Target, the bacterial transcriptional regulatory protein PhoP: MSTVRTFIVEDNPTIRENLVGTLREVARVDPVGLADTEAESTRWLTRNMALWDLAIVDLFLKDGTGLSVLQACRHRDPAQKMVVLSNHATPDMRRRCLQLGADAVFDKATEVDDLIDYCLRRRQARFTTTAASYPPPSASPSSRPPASTAH

Starting design, an 85-residue minibinder: GIEELLEYLEELGEIIDKAGRRLERLMEEYKEAKKAGDPESEEEAEELRRMIRITNFKYILLVYLFLSAEKKLEEEEEEEEEEER

A model of the two together, with the target as the first chain:
């Protein structure tokens, strides 16, 4: 069964460990890389474009910002998705993330189930895309994946 | 500001309480399903284990969010006290 090659940007080690473990167990995600800073994240993601399908990015990092990571990866393969998992995801913050190229934004306090559902749908979409089209869930509205544009 | 942080802490506290109660309920249900031991109960136990994993992760996230907001509130209260001196 194919997995979603996932890069995770989170600087809290307890949160990072539990996020990885949870997504591996319940969403069958394969973490291909982890980073806790903007610089490391940006470097890895932009130098390894062929090696990842999904990036899950926290906006508030001790060293740098997740917004800069989004912007650095803005022009990518449409099949590569970037989503935000962040504290206090206000409407203004969501708009800003989407403008910088995020495909979806999830609030850490209230939307973890939506993130898990997104990961499960990405796995099904990879399976379905070898045979058919892909629509993401309600967290990022799209009738079909556009080239290099965010929803 | 201080008022927005207080509202956020109250909201987080309610969500934490709800998650804790759900986790406790799921763990009790898991224990009962494991005790029965038949194939149908083992399938139920597997689903409960996944739900416990997710609920526990949510709880951990909420606790860290709460602690972060408490620290920010403390900093803003200190700043306001200095401005009033």
């Amino acid at each position: 069964m194919s997995t979603v090659r996932t890069f995770i940007v989170e600087d809290n080690p307890t949160i990072r460990e539990n996020l990885v473990g949870t997504l591996r167990e319940v969403a069958r995600v394969d973490p291909v890389g982890l980073a806790d800073t903007e610089a490391e994240s940006t470097r890895w993601l932009t130098r390894n474009m062929a090696l990842w399908d999904l990036a899950i990015v926290d906006l508030f990092l001790k060293d740098g910002t997740g917004l800069s990571v989004l912007q650095a990866c803005r022009h990518r393969d449409p099949a590569q998705k970037m989503v935000v998992l962040s504290n206090h995801a206000t409407p203004d913050m969501r708009r800003r993330c989407l403008q910088l190229g995020a495909d979806a934004v999830f609030d850490k306090a209230t939307e973890v189930d939506d993130l898990i559902d997104y990961c499960l749908r990405r796995r099904q979409a990879r399976f379905t895309t070898t045979a058919a089209s892909y629509p993401p869930p309600s967290a990022s509205p799209s009738s079909r994946p556009p080239a290099s544009t965010a929803h | 500001g201080i008022e927005e942080l207080l509202e956020y802490l109250e909201e987080l506290g309610e969500i934490i309480d709800k998650a804790g109660r759900r986790l406790e309920r799921l763990m009790e249900e898991y224990k009962e399903a494991k005790k029965a031991g038949d194939p149908e109960s083992e399938e139920e136990a597997e689903e409960l284990r996944r739900m416990i994993r997710i609920t526990n992760f949510k709880y951990i996230l909420l606790v860290y969010l709460f602690l972060s907001a408490e620290k920010k509130l403390e900093e803003e209260e200190e700043e306001e006290e200095e401005e009033e001196r």

The site on PhoP comprises a helical stretch from Thr14 to Val26, helical Val112, Asp113 and Ile116, and loops bearing Asn12, Asn87, His88 and Lys108 through Thr110. The binder meets it mainly with helix 2, while Tyr8 of helix 1 rests against target His88. None of these binders has been made or assayed, so all structures and binding effects are predictions.

Note re Arg53→Glu: it weakens predicted affinity for the target. On binder helix 2, arginine forms a salt bridge with target Glu25, hydrogen-bonds to the Gly21 backbone and lies against Thr22. Glutamate only touches Glu25, and binder Tyr64 also loses target Asn12. Giving up arginine's interactions with nothing in return probably explains the decline.

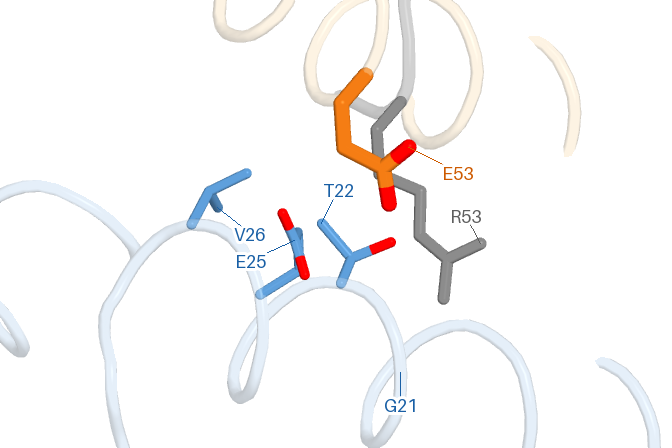
Arg53→Glu beside target Gly21, Thr22, Glu25 and Val26, with the old side chain gray, the new one orange and target residues blue. Each close-up shows one of several predicted models, with close polar atoms joined by dashes; only those that persist from model to model count as bonds in the text.

Leu61→Tyr, on helix 2, strongly disfavors binding in the prediction. Leucine sits between target Ile15 and Lys108, whereas the variant cannot be placed reliably. The space may be too tight for a large ring with a polar tip.

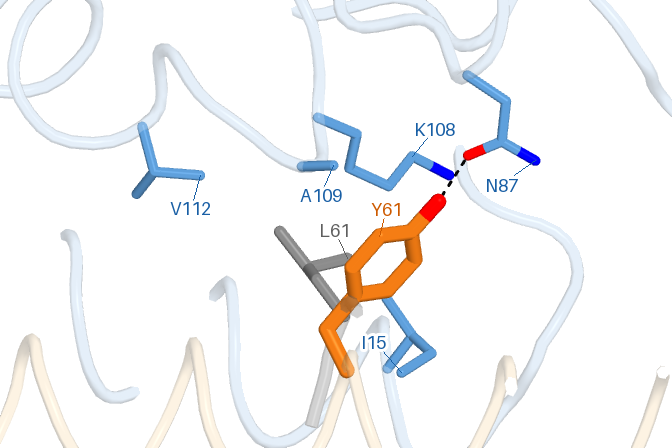
Leu61→Tyr among target Ile15, Asn87, Lys108, Ala109 and Val112.

Tyr8→Glu + Phe57→Val + Leu61→Arg appears highly detrimental to predicted binding, and no dependable pose emerges. The edits remove the binder's ring at target His88, shrink the side chain covering Asn18, Leu19, Thr22 and Val112, and add positive charge where leucine met Ile15 and Lys108. Any of these could contribute.

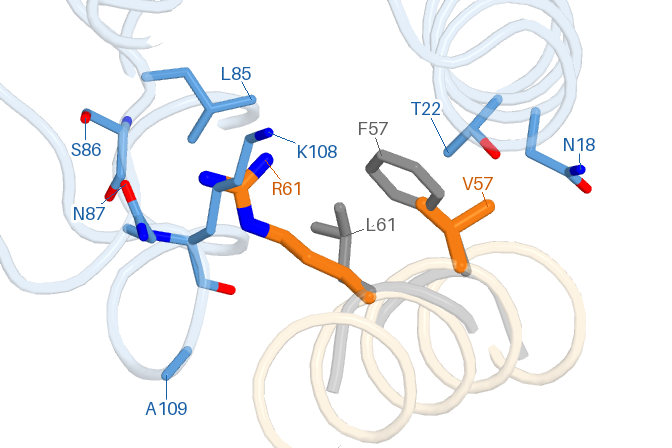
Phe57→Val + Leu61→Arg laid onto the earlier pose, near target Asn18, Thr22, Asn87 and Lys108.

The Arg49→Phe variant is predicted to lose affinity. On helix 2, arginine pairs with target Glu25, which phenylalanine merely grazes. The lost salt bridge is the likely cost.

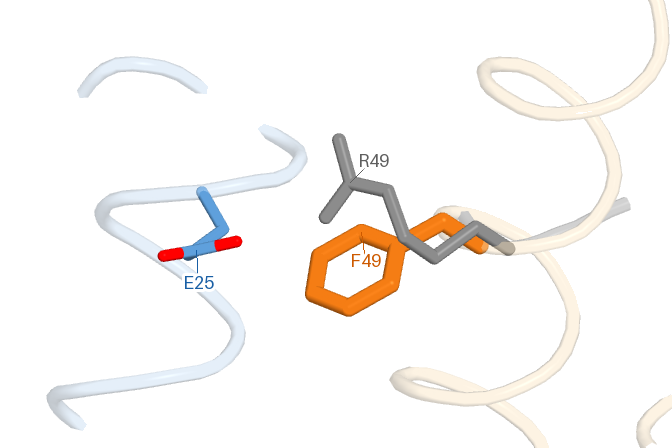
Arg49→Phe beside target Glu25.

With Ile15→Leu, the binder is expected to bind more tightly. Either side chain on helix 1 only brushes target Ala109 and Thr110, so contacts do not explain the gain. This variant becomes the current lead.

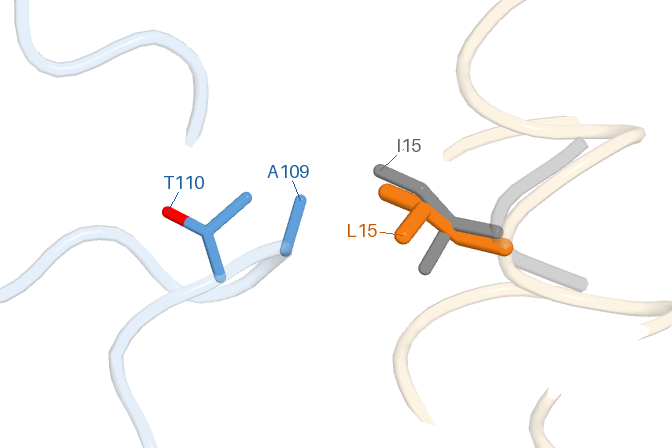
Binder Ile15→Leu near target Ala109 and Thr110.

Note re Arg53→Trp + Ile54→Val + Tyr64→Phe: the combination improves predicted affinity and is carried forward. Tryptophan lies against target Gly21 and Glu25, without arginine's salt bridge or hydrogen bond. Valine keeps Val26 but loses Ile116, and phenylalanine still covers Asn12, Thr14 and Ile15 without tyrosine's hydrogen bond to Thr14. Elsewhere, binder Asn56 gains a hydrogen bond to target Asn18, while binder Phe57 leaves Thr22. A broad nonpolar face may offset the lost polar interactions, but no single edit can take the credit.

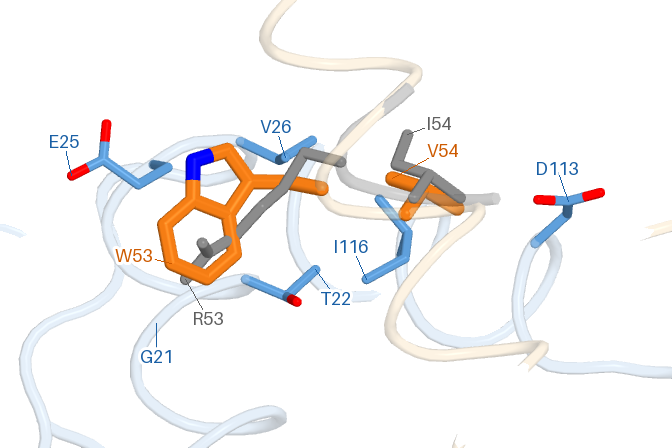
Arg53→Trp + Ile54→Val beside target Gly21, Thr22, Glu25, Val26 and Ile116.

Arg49→Glu + Leu61→Val + Leu62→Phe greatly disfavors modelled binding. Glutamate cannot pair with target Glu25, valine keeps Lys108 but no longer reaches Ile15, and phenylalanine stays on Ala109. Binder Leu65 also loses target Lys108 and Ala109. A broken salt bridge and thinner packing plausibly add up, despite new contacts from binder Trp53 and Phe57.

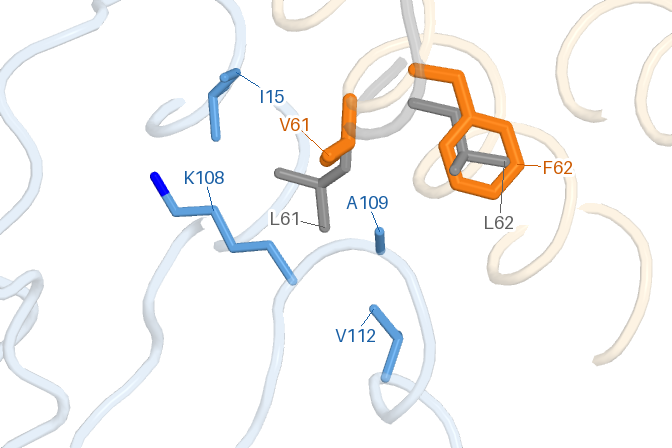
Leu61→Val + Leu62→Phe near target Ile15, Lys108, Ala109 and Val112.

Phe57→Ala appears severely detrimental to computed binding. The ring covers target Asn18, Leu19 and Val112, whereas alanine offers only a touch on Thr22 and a backbone hydrogen bond to Asn18. Binder Asn56 and Ile60 lose their hold on Asn18 too. A methyl group is probably too small to fill this largely hydrophobic patch.

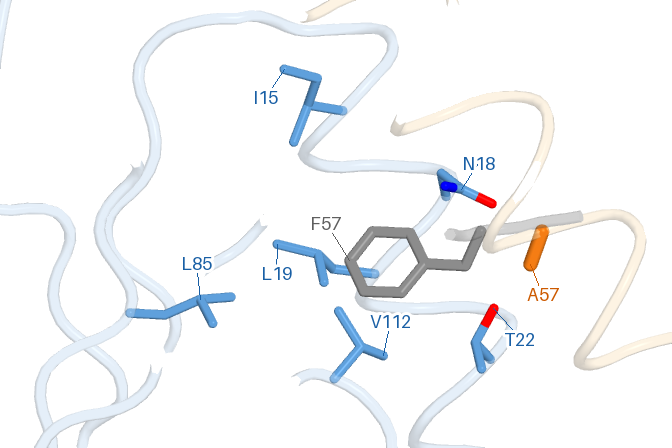
Phe57→Ala facing target Asn18, Leu19, Thr22 and Val112.

The Phe57→Tyr + Ile60→His + Phe64→Tyr variant is predicted to lose much affinity. The pose shifts, with Tyr57 retaining phenylalanine's partners, His60 moving from target Asn18 to Thr14, and Tyr64 losing Thr14. Polar groups may be costly to bury beside target Leu19 and Ile15, although the edits cannot be separated.

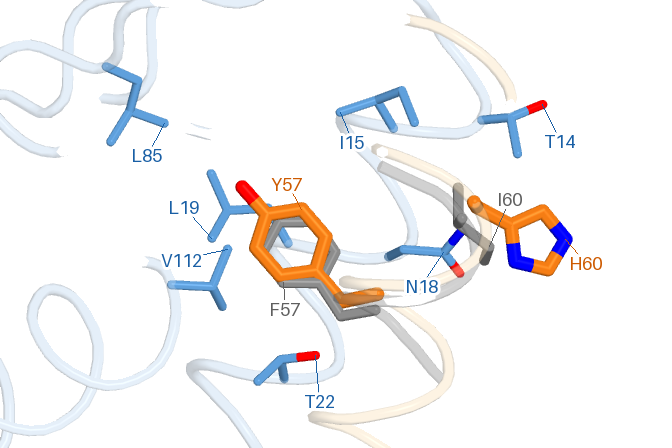
Phe57→Tyr + Ile60→His near target Thr14, Ile15, Asn18, Leu19 and Val112.

With Leu15→Ile + Phe57→Leu + Leu62→Ala, the binder is expected to bind about as tightly, and the current lead stays. Leu57 keeps the ring's partners and adds target Thr22, suggesting that this patch needs nonpolar bulk more than aromaticity. Ala62 loses target Ala109, while binder Ile15 settles against it. Gains and losses may cancel.

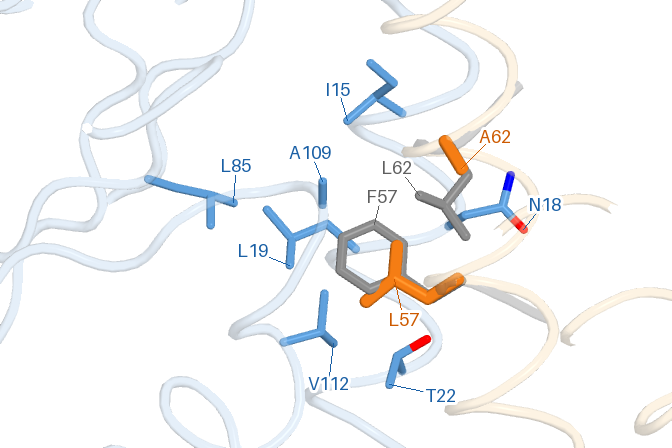
Phe57→Leu + Leu62→Ala near target Asn18, Leu19, Thr22, Ala109 and Val112.

Note re Arg50→Leu + Phe57→Leu + Leu65→Val: the set improves predicted affinity and becomes the current lead. Leu50 meets target Val26 as arginine did, but without a charge, and Leu57 again adds Thr22. Val65 keeps Lys108 while giving up Asn87 and Ala109. Binder Ser68 now hydrogen-bonds to target Asn87, Val54 reaches Ile116, and Trp53 makes a backbone hydrogen bond with Thr22. Smaller side chains may let helix 2 seat better, though each edit's share is unknown.

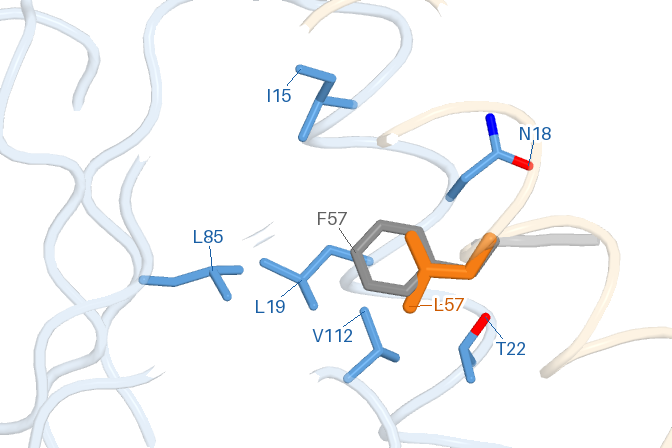
Phe57→Leu facing target Ile15, Asn18, Leu19, Thr22 and Val112.

Arg49→Leu + Asn56→Asp + Ile60→Leu disfavors predicted binding. The salt bridge to target Glu25 and the hydrogen bond to Asn18 both disappear, while Leu60 keeps Thr14, Ile15 and Asn18. In a shifted pose, Leu49 and Asp56 instead touch Ser142 and Ala147 near the target's C-terminus, apparently poor compensation.

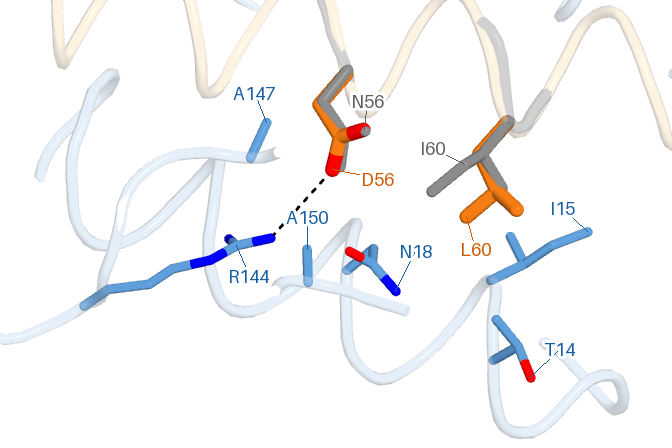
Ile60→Leu + Asn56→Asp near target Thr14, Ile15, Asn18 and Ala147, with the old binder laid onto the new pose.

Leu62→Met appears inconsequential for predicted binding and is not kept. Both nonpolar side chains rest on target Ala109, which suggests some latitude here. The pose shifts and adds contacts with target Asp113, Pro145 and Pro146, without evident benefit.

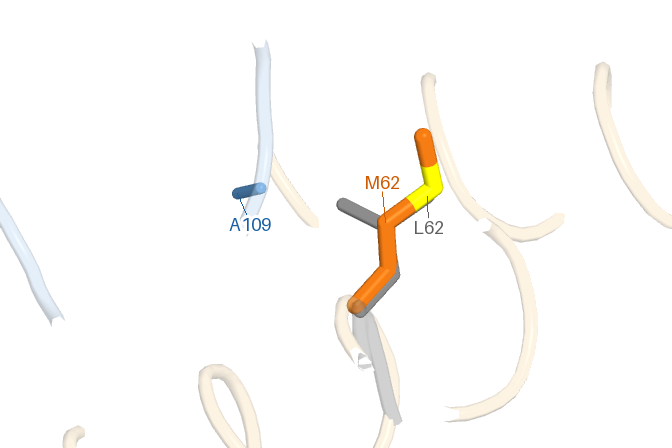
Leu62→Met beside target Ala109, with the old binder laid onto the new pose.

The Trp53→Asp variant is predicted to keep roughly the affinity of the current lead, which remains in place. Aspartate retains the backbone hydrogen bond with target Thr22 but gives up the ring's packing and puts like charge near Glu25. Binder Leu57 also loses target Val112. The contacts do not explain this tolerance, though it suggests that tryptophan is dispensable in this design.

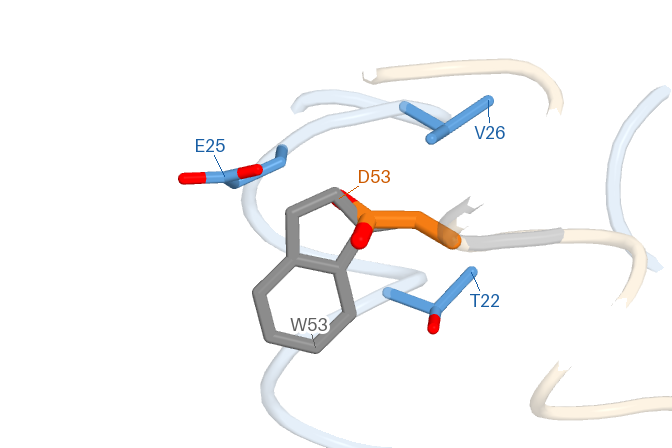
Trp53→Asp near target Thr22, Glu25 and Val26, with the old binder laid onto the new pose.

With Arg49→Gln + Leu50→Phe + Leu61→Tyr, the binder is expected to bind far less tightly, and its placement is uncertain. The edits remove the charge facing target Glu25 and put rings where leucines met Val26, Ile15 and Lys108. Tyr61 alone was similarly disruptive in the starting design, so it may be sufficient here.

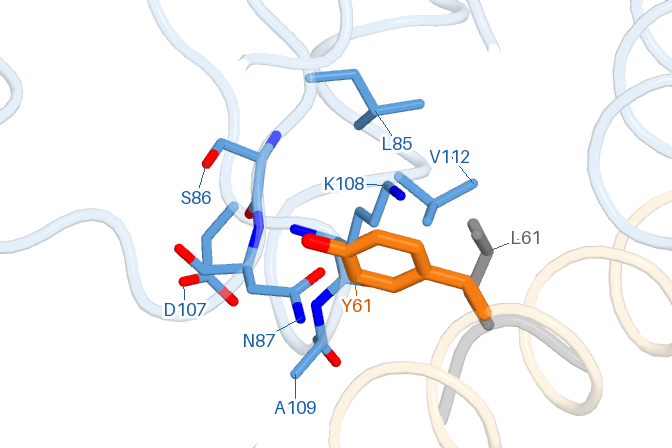
Leu61→Tyr laid onto the earlier pose, near target Asn87, Lys108, Ala109 and Val112.

Note re Leu12→Met + Trp53→Gly + Ile60→Tyr: the combination sharply weakens predicted affinity. Met12 on helix 1 makes firmer contact with target Ala109, but Gly53 only skims Thr22 and Tyr60 loses Ile15. Binder Leu57, Phe64 and Ser68 lose target Val112, Thr14 and Asn87, respectively. Glycine may destabilize helix 2, or tyrosine may fit poorly at position 60.

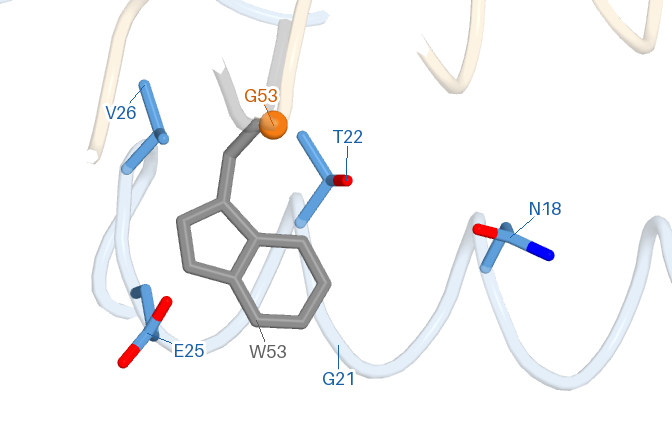
Trp53→Gly near target Asn18, Gly21, Thr22, Glu25 and Val26.

The best design overall carries Ile15→Leu + Arg50→Leu + Arg53→Trp + Ile54→Val + Phe57→Leu + Tyr64→Phe + Leu65→Val. It is predicted to bind far better than the starting design, and its interface is modelled with confidence.

Final sequence: GIEELLEYLEELGELIDKAGRRLERLMEEYKEAKKAGDPESEEEAEELRLMIWVTNLKYILLVFVFLSAEKKLEEEEEEEEEEER

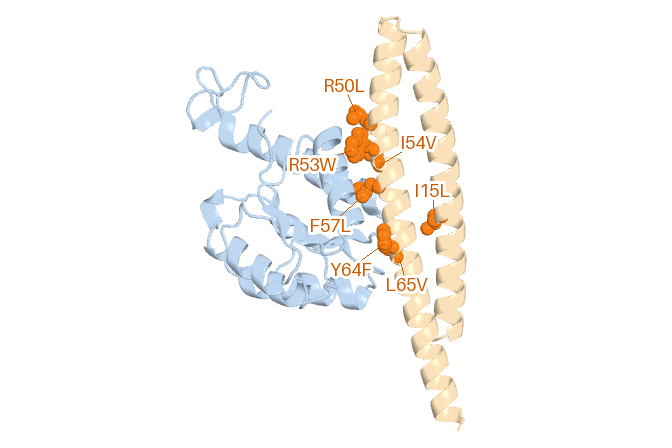
The final complex, with the target pale blue, the binder pale orange and side chains that differ from the start as orange spheres.

Against PhoP, the predictions favor a helix with a nonpolar center. Binder position 57 suits leucine or phenylalanine over target Leu19 and Val112, and position 61 suits leucine between Ile15 and Lys108. Binder Ile60 and Phe64 cover target Thr14 and Ile15, Leu50 and Val54 cover Val26, and Val65 meets Lys108, although these choices are only tried in combination.

Around that center, the predictions favor Arg49 opposite target Glu25, since every variant replacing it fares worse. The best design also pairs binder Asn56 with target Asn18, Lys58 with Asp113, and Ser68 with Asn87. Leucine is preferred to isoleucine at binder position 15, position 62 accepts methionine, and position 53 is tolerant in some designs but not others.

The clearest predicted liabilities are alanine at binder position 57, tyrosine at 61 and loss of the positive charge at 49. Polar rings at 57 or 60 and glycine at 53 also merit caution, though they appear only alongside other edits.